Mutating a minibinder against a DinB family protein

The target is a DinB family protein from Ignavibacteria, with this sequence: MDDYIIFEFPKPGDYPEYFEKYIKELDPEIDVIGLLEDQADFIEEVFAKLPDTVLNFRYAAEKWSVKEVLGHLIDCERVFGYRAFCISRGEEQPLPGFDENQYIKSGVYDERTVESMVIEFLSVRDSNLEMFETLPVETLDIAGTASGKRITVRALMFVIAAHFEHHLTVLQERYGVEV

The starting binder is: MSFNPNFDLDPEGRVGGVSLAALPKNIRAKALTYSALIKVYREKGAIDKQMRVLETIKRALERYLRAGESEGAEAVQALLAAAEARLARLERQR

This is the structural model for those sequences.
């Protein structure tokens, strides 16, 4: 008997329209937990081994470095995970948005080692995975308000995965990162 | 054409015997990422994880072809066949 959980894809209206560009790129039958685990393994086994010349590269002066893109993924893992946590607990108060550029400036990721950043990403991802795998199934459809918009716990799980996939594509297409 | 049973990126820029340059851009990015993961999982002996990643790219290739896109369709079809062949071999190893 299988003991793994298959998570249904979020419905239109379960997330703000601006996440549609990420969500639509996922296979509707994706094993989202498996994808989240694969993303962690990619960071640990592939991204972490990129040379410093690649990690510090920016394709334009005002764009993030490759390492800062990982920093953005860490920031989003914390913020989206926190939203999922709060909403799963029935939080009725609106949760704040955040300024991703201001967070990168304040994070000063260019001064951190990639090894430290990888440890942080994996730790936060593992925490989120544990939460998603243990939530009661009916909790996934609880909705809350984040950055002024309705979103469900289910949708946040898929947004975390899809947003990561988007940035991985950006690294390969705009930054020319080779693996 | 030569058969690549491991679905790895080779020195000539091919995955599963298919040139990355012949693939549509969004498919190329997926092929690069997922071949790297498949290699990691193969080296660890993680058959189930290899199969999960292969299934993911197989479904993406199927969606591309079902949409009726003509750009690089022959290369996408060849990559799909390579993914299916690799899945079948891994299934026999389970």
């Amino acid at each position: 008997m299988d003991d793994y959980i298959i998570f249904e894809f979020p419905k239109p209206g379960d997330y703000p329209e601006y996440f549609e560009k990420y969500i639509k790129e996922l296979d509707p039958e994706i094993d989202v937990i498996g994808l989240l685990e694969d993303q962690a393994d990619f960071i640990e086994e592939v991204f972490a081994k990129l040379p410093d010349t690649v990690l510090n590269f920016r394709y334009a002066a005002e764009k993030w470095s490759v390492k800062e893109v990982l920093g953005h993924l860490i920031d989003c893992e914390r913020v989206f995970g926190y939203r999922a946590f709060c909403i799963s607990r029935g939080e009725e108060q609106p949760l704040p948005g955040f300024d991703e550029n201001q967070y990168i400036k304040s994070g000063v990721y260019d001064e951190r080692t990639v090894e430290s950043m990888v440890i942080e990403f994996l730790s936060v991802r593992d925490s989120n995975l544990e939460m998603f795998e243990t939530l009661p199934v009916e909790t996934l459809d609880i909705a809350g308000t984040a950055s002024g918009k309705r979103i469900t716990v289910r949708a946040l799980m898929f947004v975390i995965a899809a947003h990561f996939e988007h940035h991985l594509t950006v690294l390969q297409e705009r930054y020319g990162v080779e693996v | 054409m030569s058969f690549n049973p491991n679905f790895d990126l080779d020195p000539e820029g091919r995955v599963g015997g298919v040139s990355l340059a012949a693939l549509p851009k969004n498919i190329r990015a997926k092929a690069l990422t997922y071949s790297a993961l498949i290699k990691v999982y193969r080296e660890k002996g993680a058959i189930d994880k290899q199969m999960r990643v292969l299934e993911t790219i197989k479904r993406a290739l199927e969606r591309y072809l079902r949409a009726g896109e003509s750009e690089g369709a022959e290369a996408v079809q060849a990559l799909l066949a390579a993914a299916e062949a690799r899945l079948a071999r891994l299934e026999r190893q389970r």

Every structure and every verdict on binding here comes from computation, not from experiment.

In the starting design, which is the first running best, Y41 on the binder's first helix lies against target D38 and D41 and hydrogen-bonds to both. What does Y41V do?

Prediction: Binding is much weaker, and the model cannot place the variant reliably. Valine is short and has no hydroxyl, so it probably neither reaches the aspartates nor bonds with them.

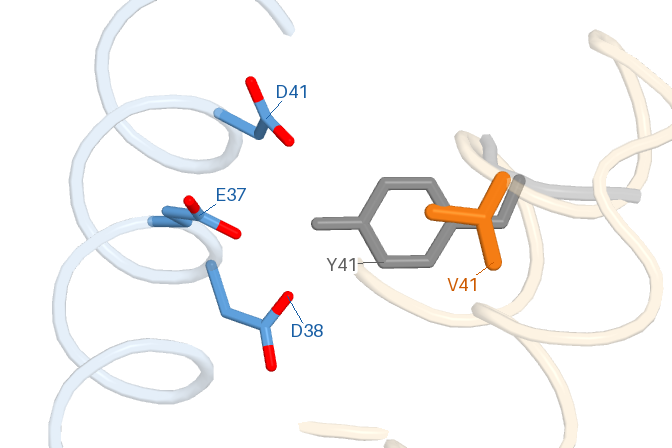
Y41V is overlaid on the earlier design's pose near target E37, D38 and D41, with the old side chain gray, the new one orange and target residues blue. Dashes in these pictures mark polar contacts in a single prediction; the description keeps to bonds found in a majority of the models.

R52, on the binder's second helix, rests on target G34 and forms a salt bridge with target D38. How does R52A fare?

Prediction: The variant is far less likely to bind, by the model, and has no dependable docked position. Alanine gives up both reach and positive charge, which this acidic surface appears to need.

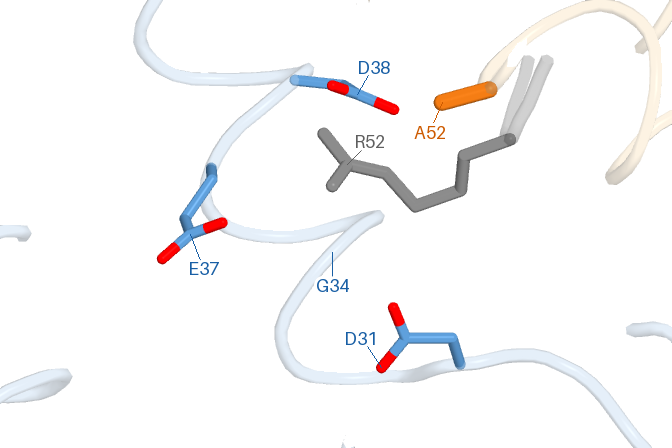
R52A is shown with target D31, G34, E37 and D38.

What if the same arginine, the partner of target D38, is replaced through R52E?

Prediction: The mutation is computed to be strongly unfavorable, leaving the binding mode uncertain. Glutamate restores some length but probably meets repulsion from target E37 and D38.

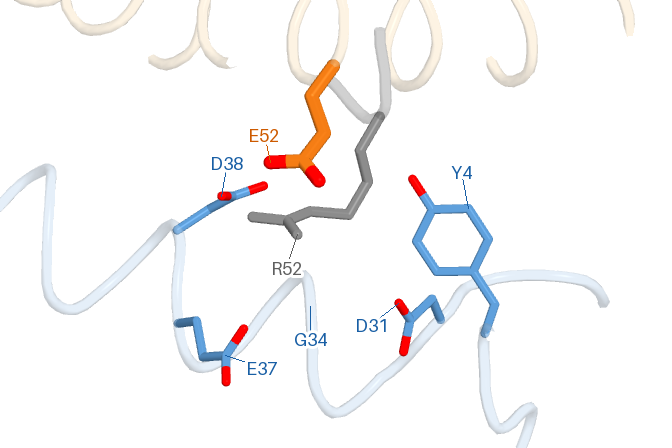
R52E is shown with target D31, G34, E37 and D38.

Y41K puts a positive charge where the binder's tyrosine bonds to target D38 and D41. What follows?

Prediction: Binding is greatly diminished, and no trustworthy complex emerges. Together with the valine result, this suggests that the site needs tyrosine's broad ring and well-placed hydroxyl, and that opposite charge alone is not enough.

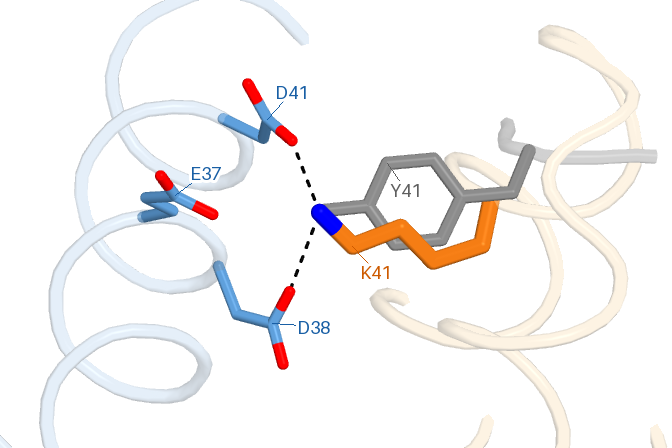
Y41K is shown beside target E37, D38 and D41.

A29, on the binder's first helix, touches target Q172. What is the effect of A29E?

Prediction: The variant is much less likely to bind, and the model settles on no clear arrangement. A plausible cause is the new negative charge close to target E173.

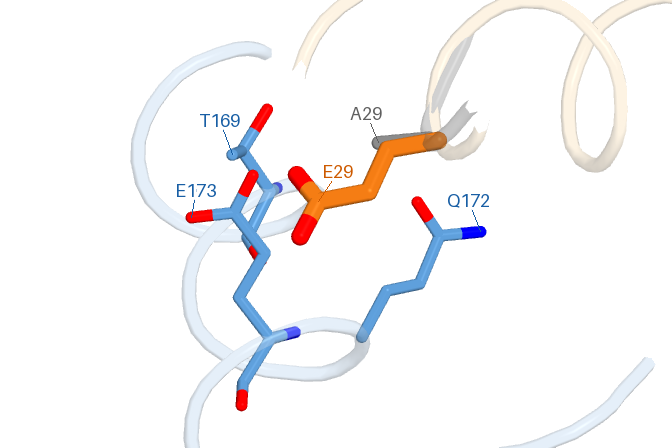
A29E is overlaid on the earlier pose near target T169, Q172 and E173.

How does A29L, at that same contact with target Q172, compare with the running best?

Prediction: Binding is stronger, and this variant becomes the running best. Leucine lies against target Q172 and E173, and its backbone hydrogen-bonds to Q172. A larger, uncharged side chain probably covers this patch without the repulsion that glutamate would bring. Elsewhere, binder K44 and R63 pick up packing against target E45 and P28 respectively, while binder Y34 loses a hydrogen bond to target E165.

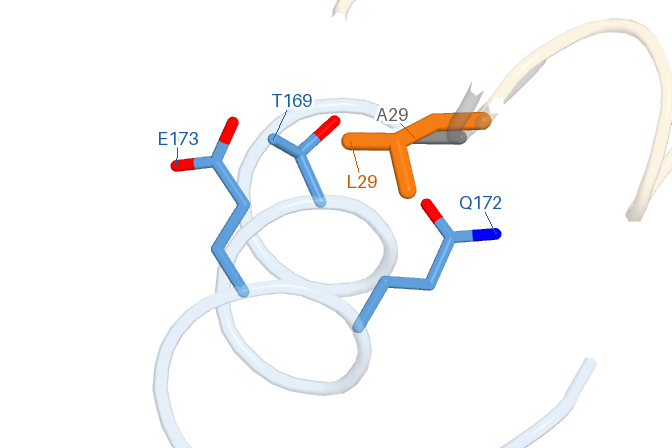
A29L is shown with target T169, Q172 and E173.

Binder K25 and L29 both touch target E173, binder R52 pairs with target D38, and binder R63, on the second helix, pairs with target D27. What does K25V/L29F/R52H/R63F do?

Prediction: The combination sharply diminishes binding. Binder V25 only grazes target E173, and binder F29 spreads across target T169, Q172 and E173 without the backbone bond. Binder H52 keeps a hydrogen bond to target D38 and binder F63 still packs, but both salt bridges vanish, as do the bond from binder Y41 to target D38 and the bridge from binder R59 to target D27. The lost charge pairing is a likely cause, though no single mutation can be blamed.

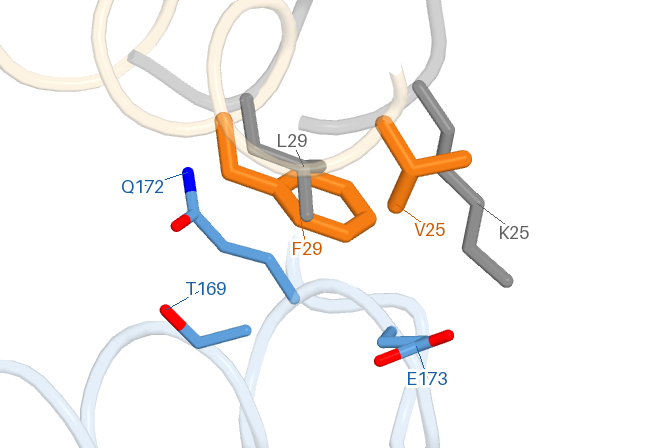
L29F and K25V are shown near target T169, Q172 and E173.

Binder A46 sits in a loop and has no lasting contact with the target. What happens with A46E?

Prediction: Binding is far weaker, with no reliable placement of the binder. The contacts do not explain this result.

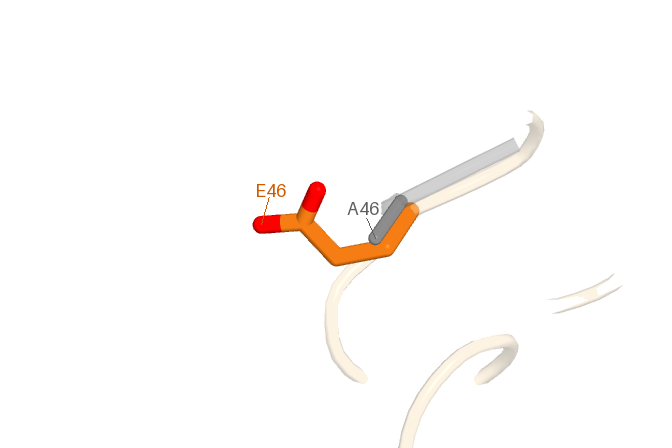
A46E is shown with no target residue near enough to draw.

Binder R63 lies against D27 and P28 in a target loop and forms a salt bridge with D27. How does R63Q fare?

Prediction: The mutation is computed to be unfavorable. Glutamine only brushes those two residues, probably because it is shorter and lacks the charge that draws arginine to the aspartate.

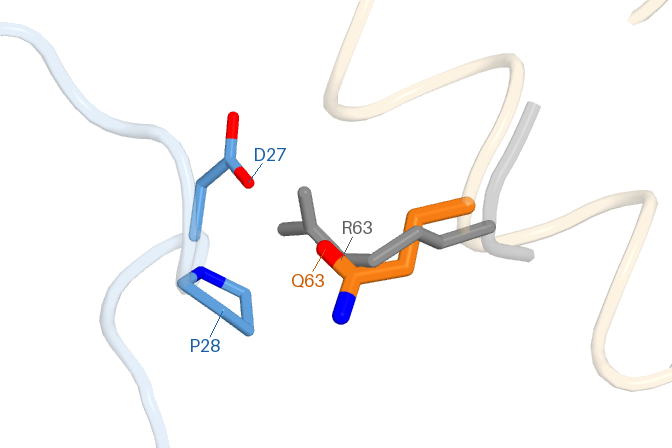
R63Q is shown beside target D27 and P28.

On the binder's first helix, L32 touches target E178 and V179, and L37 touches target F42. On its second, K49 and R63 pair with target D41 and D27. What comes of L32I/L37R/K49Y/R63S?

Prediction: The variant is far less likely to bind, and its position on the target is unresolved. Removing salt bridges and putting a charge beside a phenylalanine could each contribute, but their effects cannot be separated.

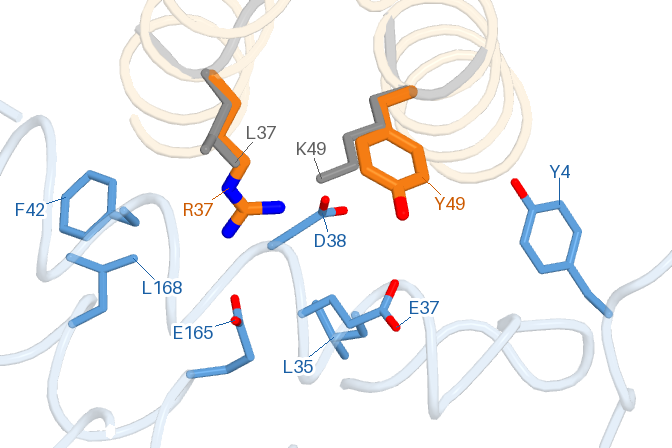
L37R and K49Y are overlaid on the earlier pose near target E37, D38, F42 and E165.

What does L37D alone do to the binder leucine that rests on target F42?

Prediction: Binding is much weaker, and the model finds no convincing fit. Aspartate offers the aromatic ring little nonpolar surface and probably clashes in charge with nearby target D38.

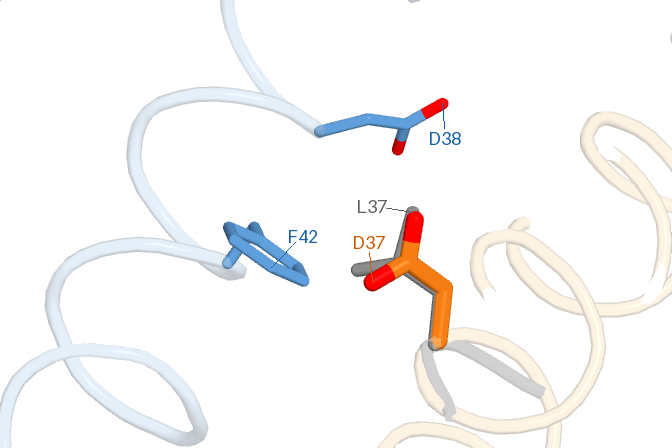
L37D is overlaid on the earlier pose beside target D38 and F42.

Binder K25 touches target E173, and binder L29 touches target Q172 and E173. On the binder's second helix, Q50 makes no steady contact and T56 just brushes target I30. What is the result of K25E/L29F/Q50E/T56R?

Prediction: The set boosts binding and is carried forward as the running best. Binder R56 reaches across target I30 and L35 and forms a salt bridge with target D38, while binder R52 gains one with target E37. Binder F29 keeps the leucine's contacts, binder E50 stays clear of the target, and binder E25 sits near the like charge of target E173. The new arginine looks the likeliest source of the gain, but this variant cannot establish that.

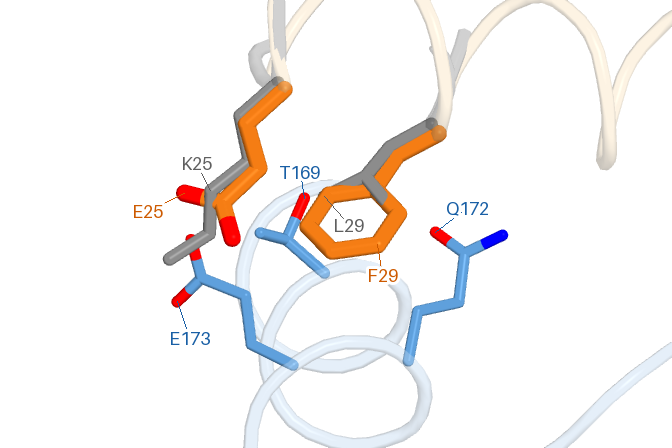
L29F and K25E are shown near target T169, Q172 and E173.

Binder R56 now lies on target I30 and L35 and pairs with target D38. How does R56L fare?

Prediction: The variant is much less likely to bind, by the model. Leucine retains only the contact with target I30, and the bridge from binder R52 to target E37 also disappears. Arginine apparently does two jobs here, packing with its long stem and pairing with its charged tip.

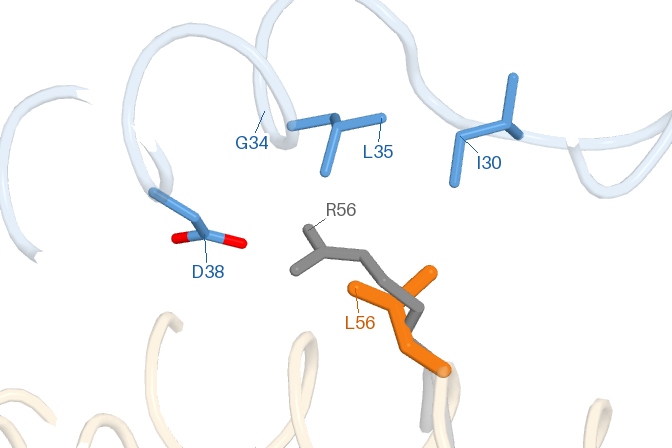
R56L is shown with target I30, G34, L35 and D38.

Binder L37 now lies against target D38 and D41, and binder V53 grazes D38. Binder K44 and R56 pair with target E45 and D38 respectively. What does L37I/K44E/V53L/R56K do?

Prediction: The set is computed to be highly unfavorable, and no dependable complex forms. K44E turns an attraction to target E45 into a likely repulsion. With the other changes present, it remains unknown whether lysine could serve at binder position 56.

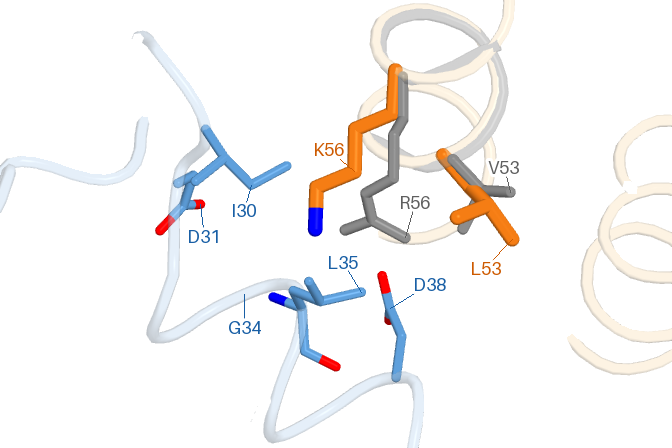
R56K and V53L are overlaid on the earlier pose near target I30, G34, L35 and D38.

Binder R52 rests on target G34 and now bridges to both target E37 and D38. What is the effect of R52F?

Prediction: Binding is far weaker, with the docking left uncertain. Phenylalanine supplies bulk but cannot pair with the acids. Like the alanine and glutamate results, this points to a need for a long, positively charged side chain.

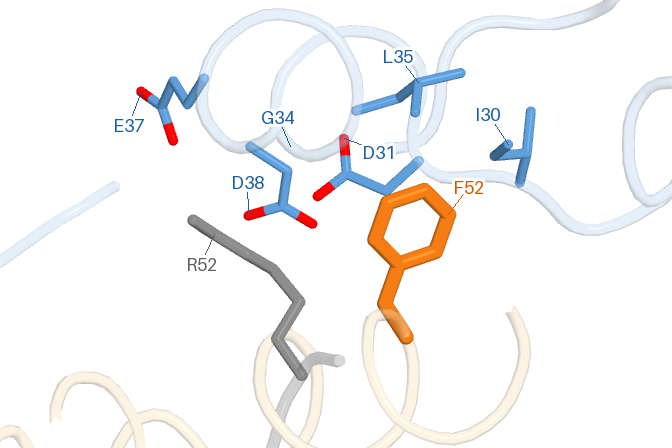
R52F is shown with target D31, G34, E37 and D38.

How does R56I fare in place of the binder arginine that spans target I30, L35 and D38?

Prediction: The mutation greatly diminishes binding. Isoleucine, like leucine, touches only target I30. The bridge from binder R52 to target E37 is lost again, along with the backbone bond from binder F29 to target Q172 and the contact of binder A36 with target V46. Nonpolar packing alone seems unable to replace arginine's reach and charge.

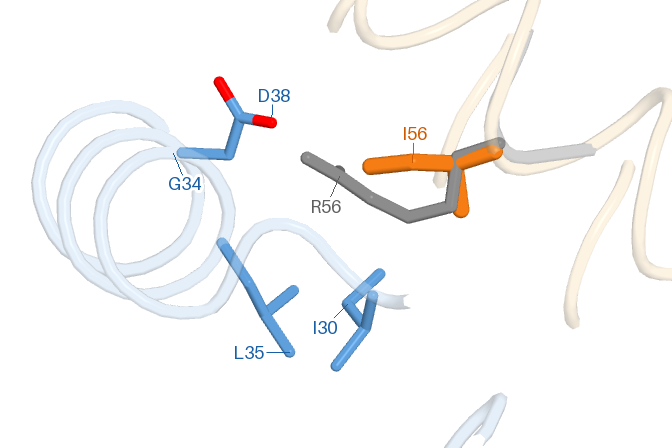
R56I is shown with target I30, G34, L35 and D38.

Binder F29 covers target Q172 and E173, binder L37 lies against target D38 and D41, and binder R52 and R56 both pair with D38. What follows from F29N/L37R/R52N/R56T?

Prediction: The variant is far less likely to bind, and the model cannot seat it with confidence. Losing both arginines would fit the single mutations at those positions, though the other changes may add to the damage.

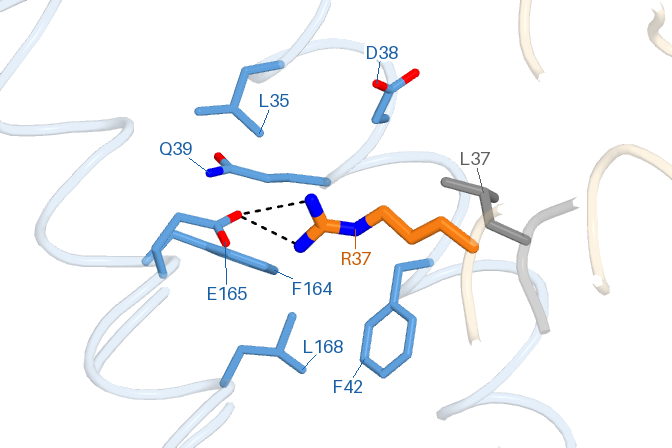
L37R is shown near target L35, D38, F42, E165 and L168.

Binder E25 is near target E173, and binder L32 grazes target Q172 and V179. Binder T33, on the first helix, touches target F42 and L168 and hydrogen-bonds to target Q172, while binder R63 pairs with target D27. What does E25P/L32R/T33R/R63H do?

Prediction: Binding is about unchanged, so the running best stays. Binder R32 forms a salt bridge with target E178. Binder R33 keeps the threonine's contacts and adds a bridge to target E165 and a hydrogen bond to target T169. Binder P25 and H63 make no lasting contact, so the gains may be offset by losses such as the bridge to target D27.

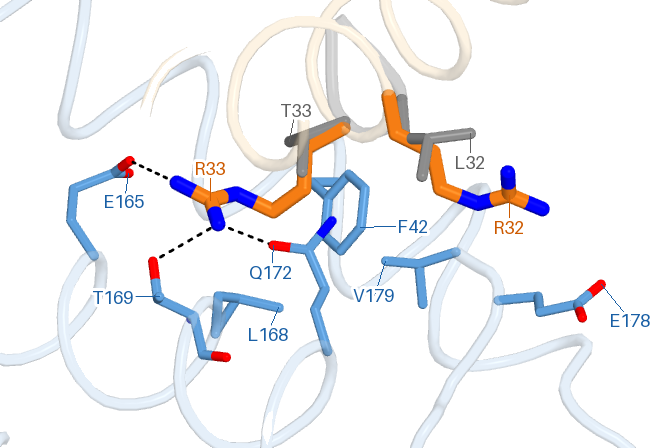
T33R and L32R are shown with target F42, E165, L168, T169, Q172, E178 and V179.

The overall best design carries K25E/A29F/Q50E/T56R relative to the start. Its predicted binding is much stronger, and its interface is modelled with confidence. Its sequence is: MSFNPNFDLDPEGRVGGVSLAALPENIRFKALTYSALIKVYREKGAIDKEMRVLERIKRALERYLRAGESEGAEAVQALLAAAEARLARLERQR

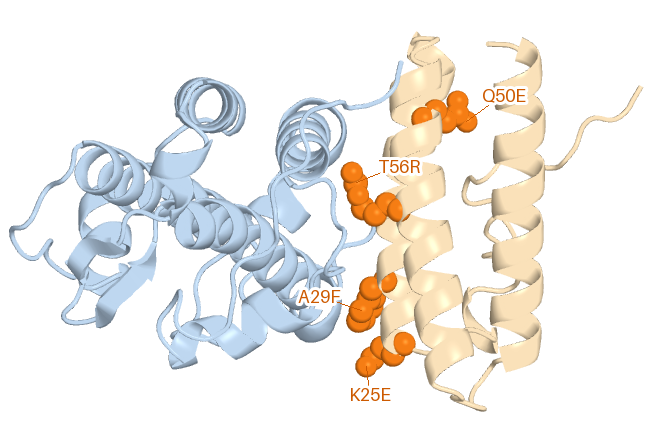
The final complex shows the target in pale blue, the binder in pale orange and the side chains that differ from the start as orange spheres.

For this acidic target, the predictions favor long, positively charged side chains along the binder's second helix. Arginines at binder positions 52 and 56 converge on target D38, and every single substitution for either is predicted to weaken binding greatly. Binder R63, which pairs with target D27, makes a smaller contribution. Binder K44, K49 and R59 also form salt bridges, though none is tested alone.

On the binder's first helix, the predictions favor tyrosine at 41 to bond with target D38 and D41, leucine over aspartate at 37, and a large nonpolar residue at 29 to cover target Q172 and E173. Leucine has direct support at 29, while phenylalanine appears only in combinations. Binder positions 25, 32 and 33 seem more tolerant, on similarly indirect evidence.

The predictions argue against acidic residues at binder positions 29, 37 and 52 and, for unclear reasons, at loop position 46. They also argue against trading the central arginines for nonpolar side chains, or giving up the binder's Y41 merely to add positive charge.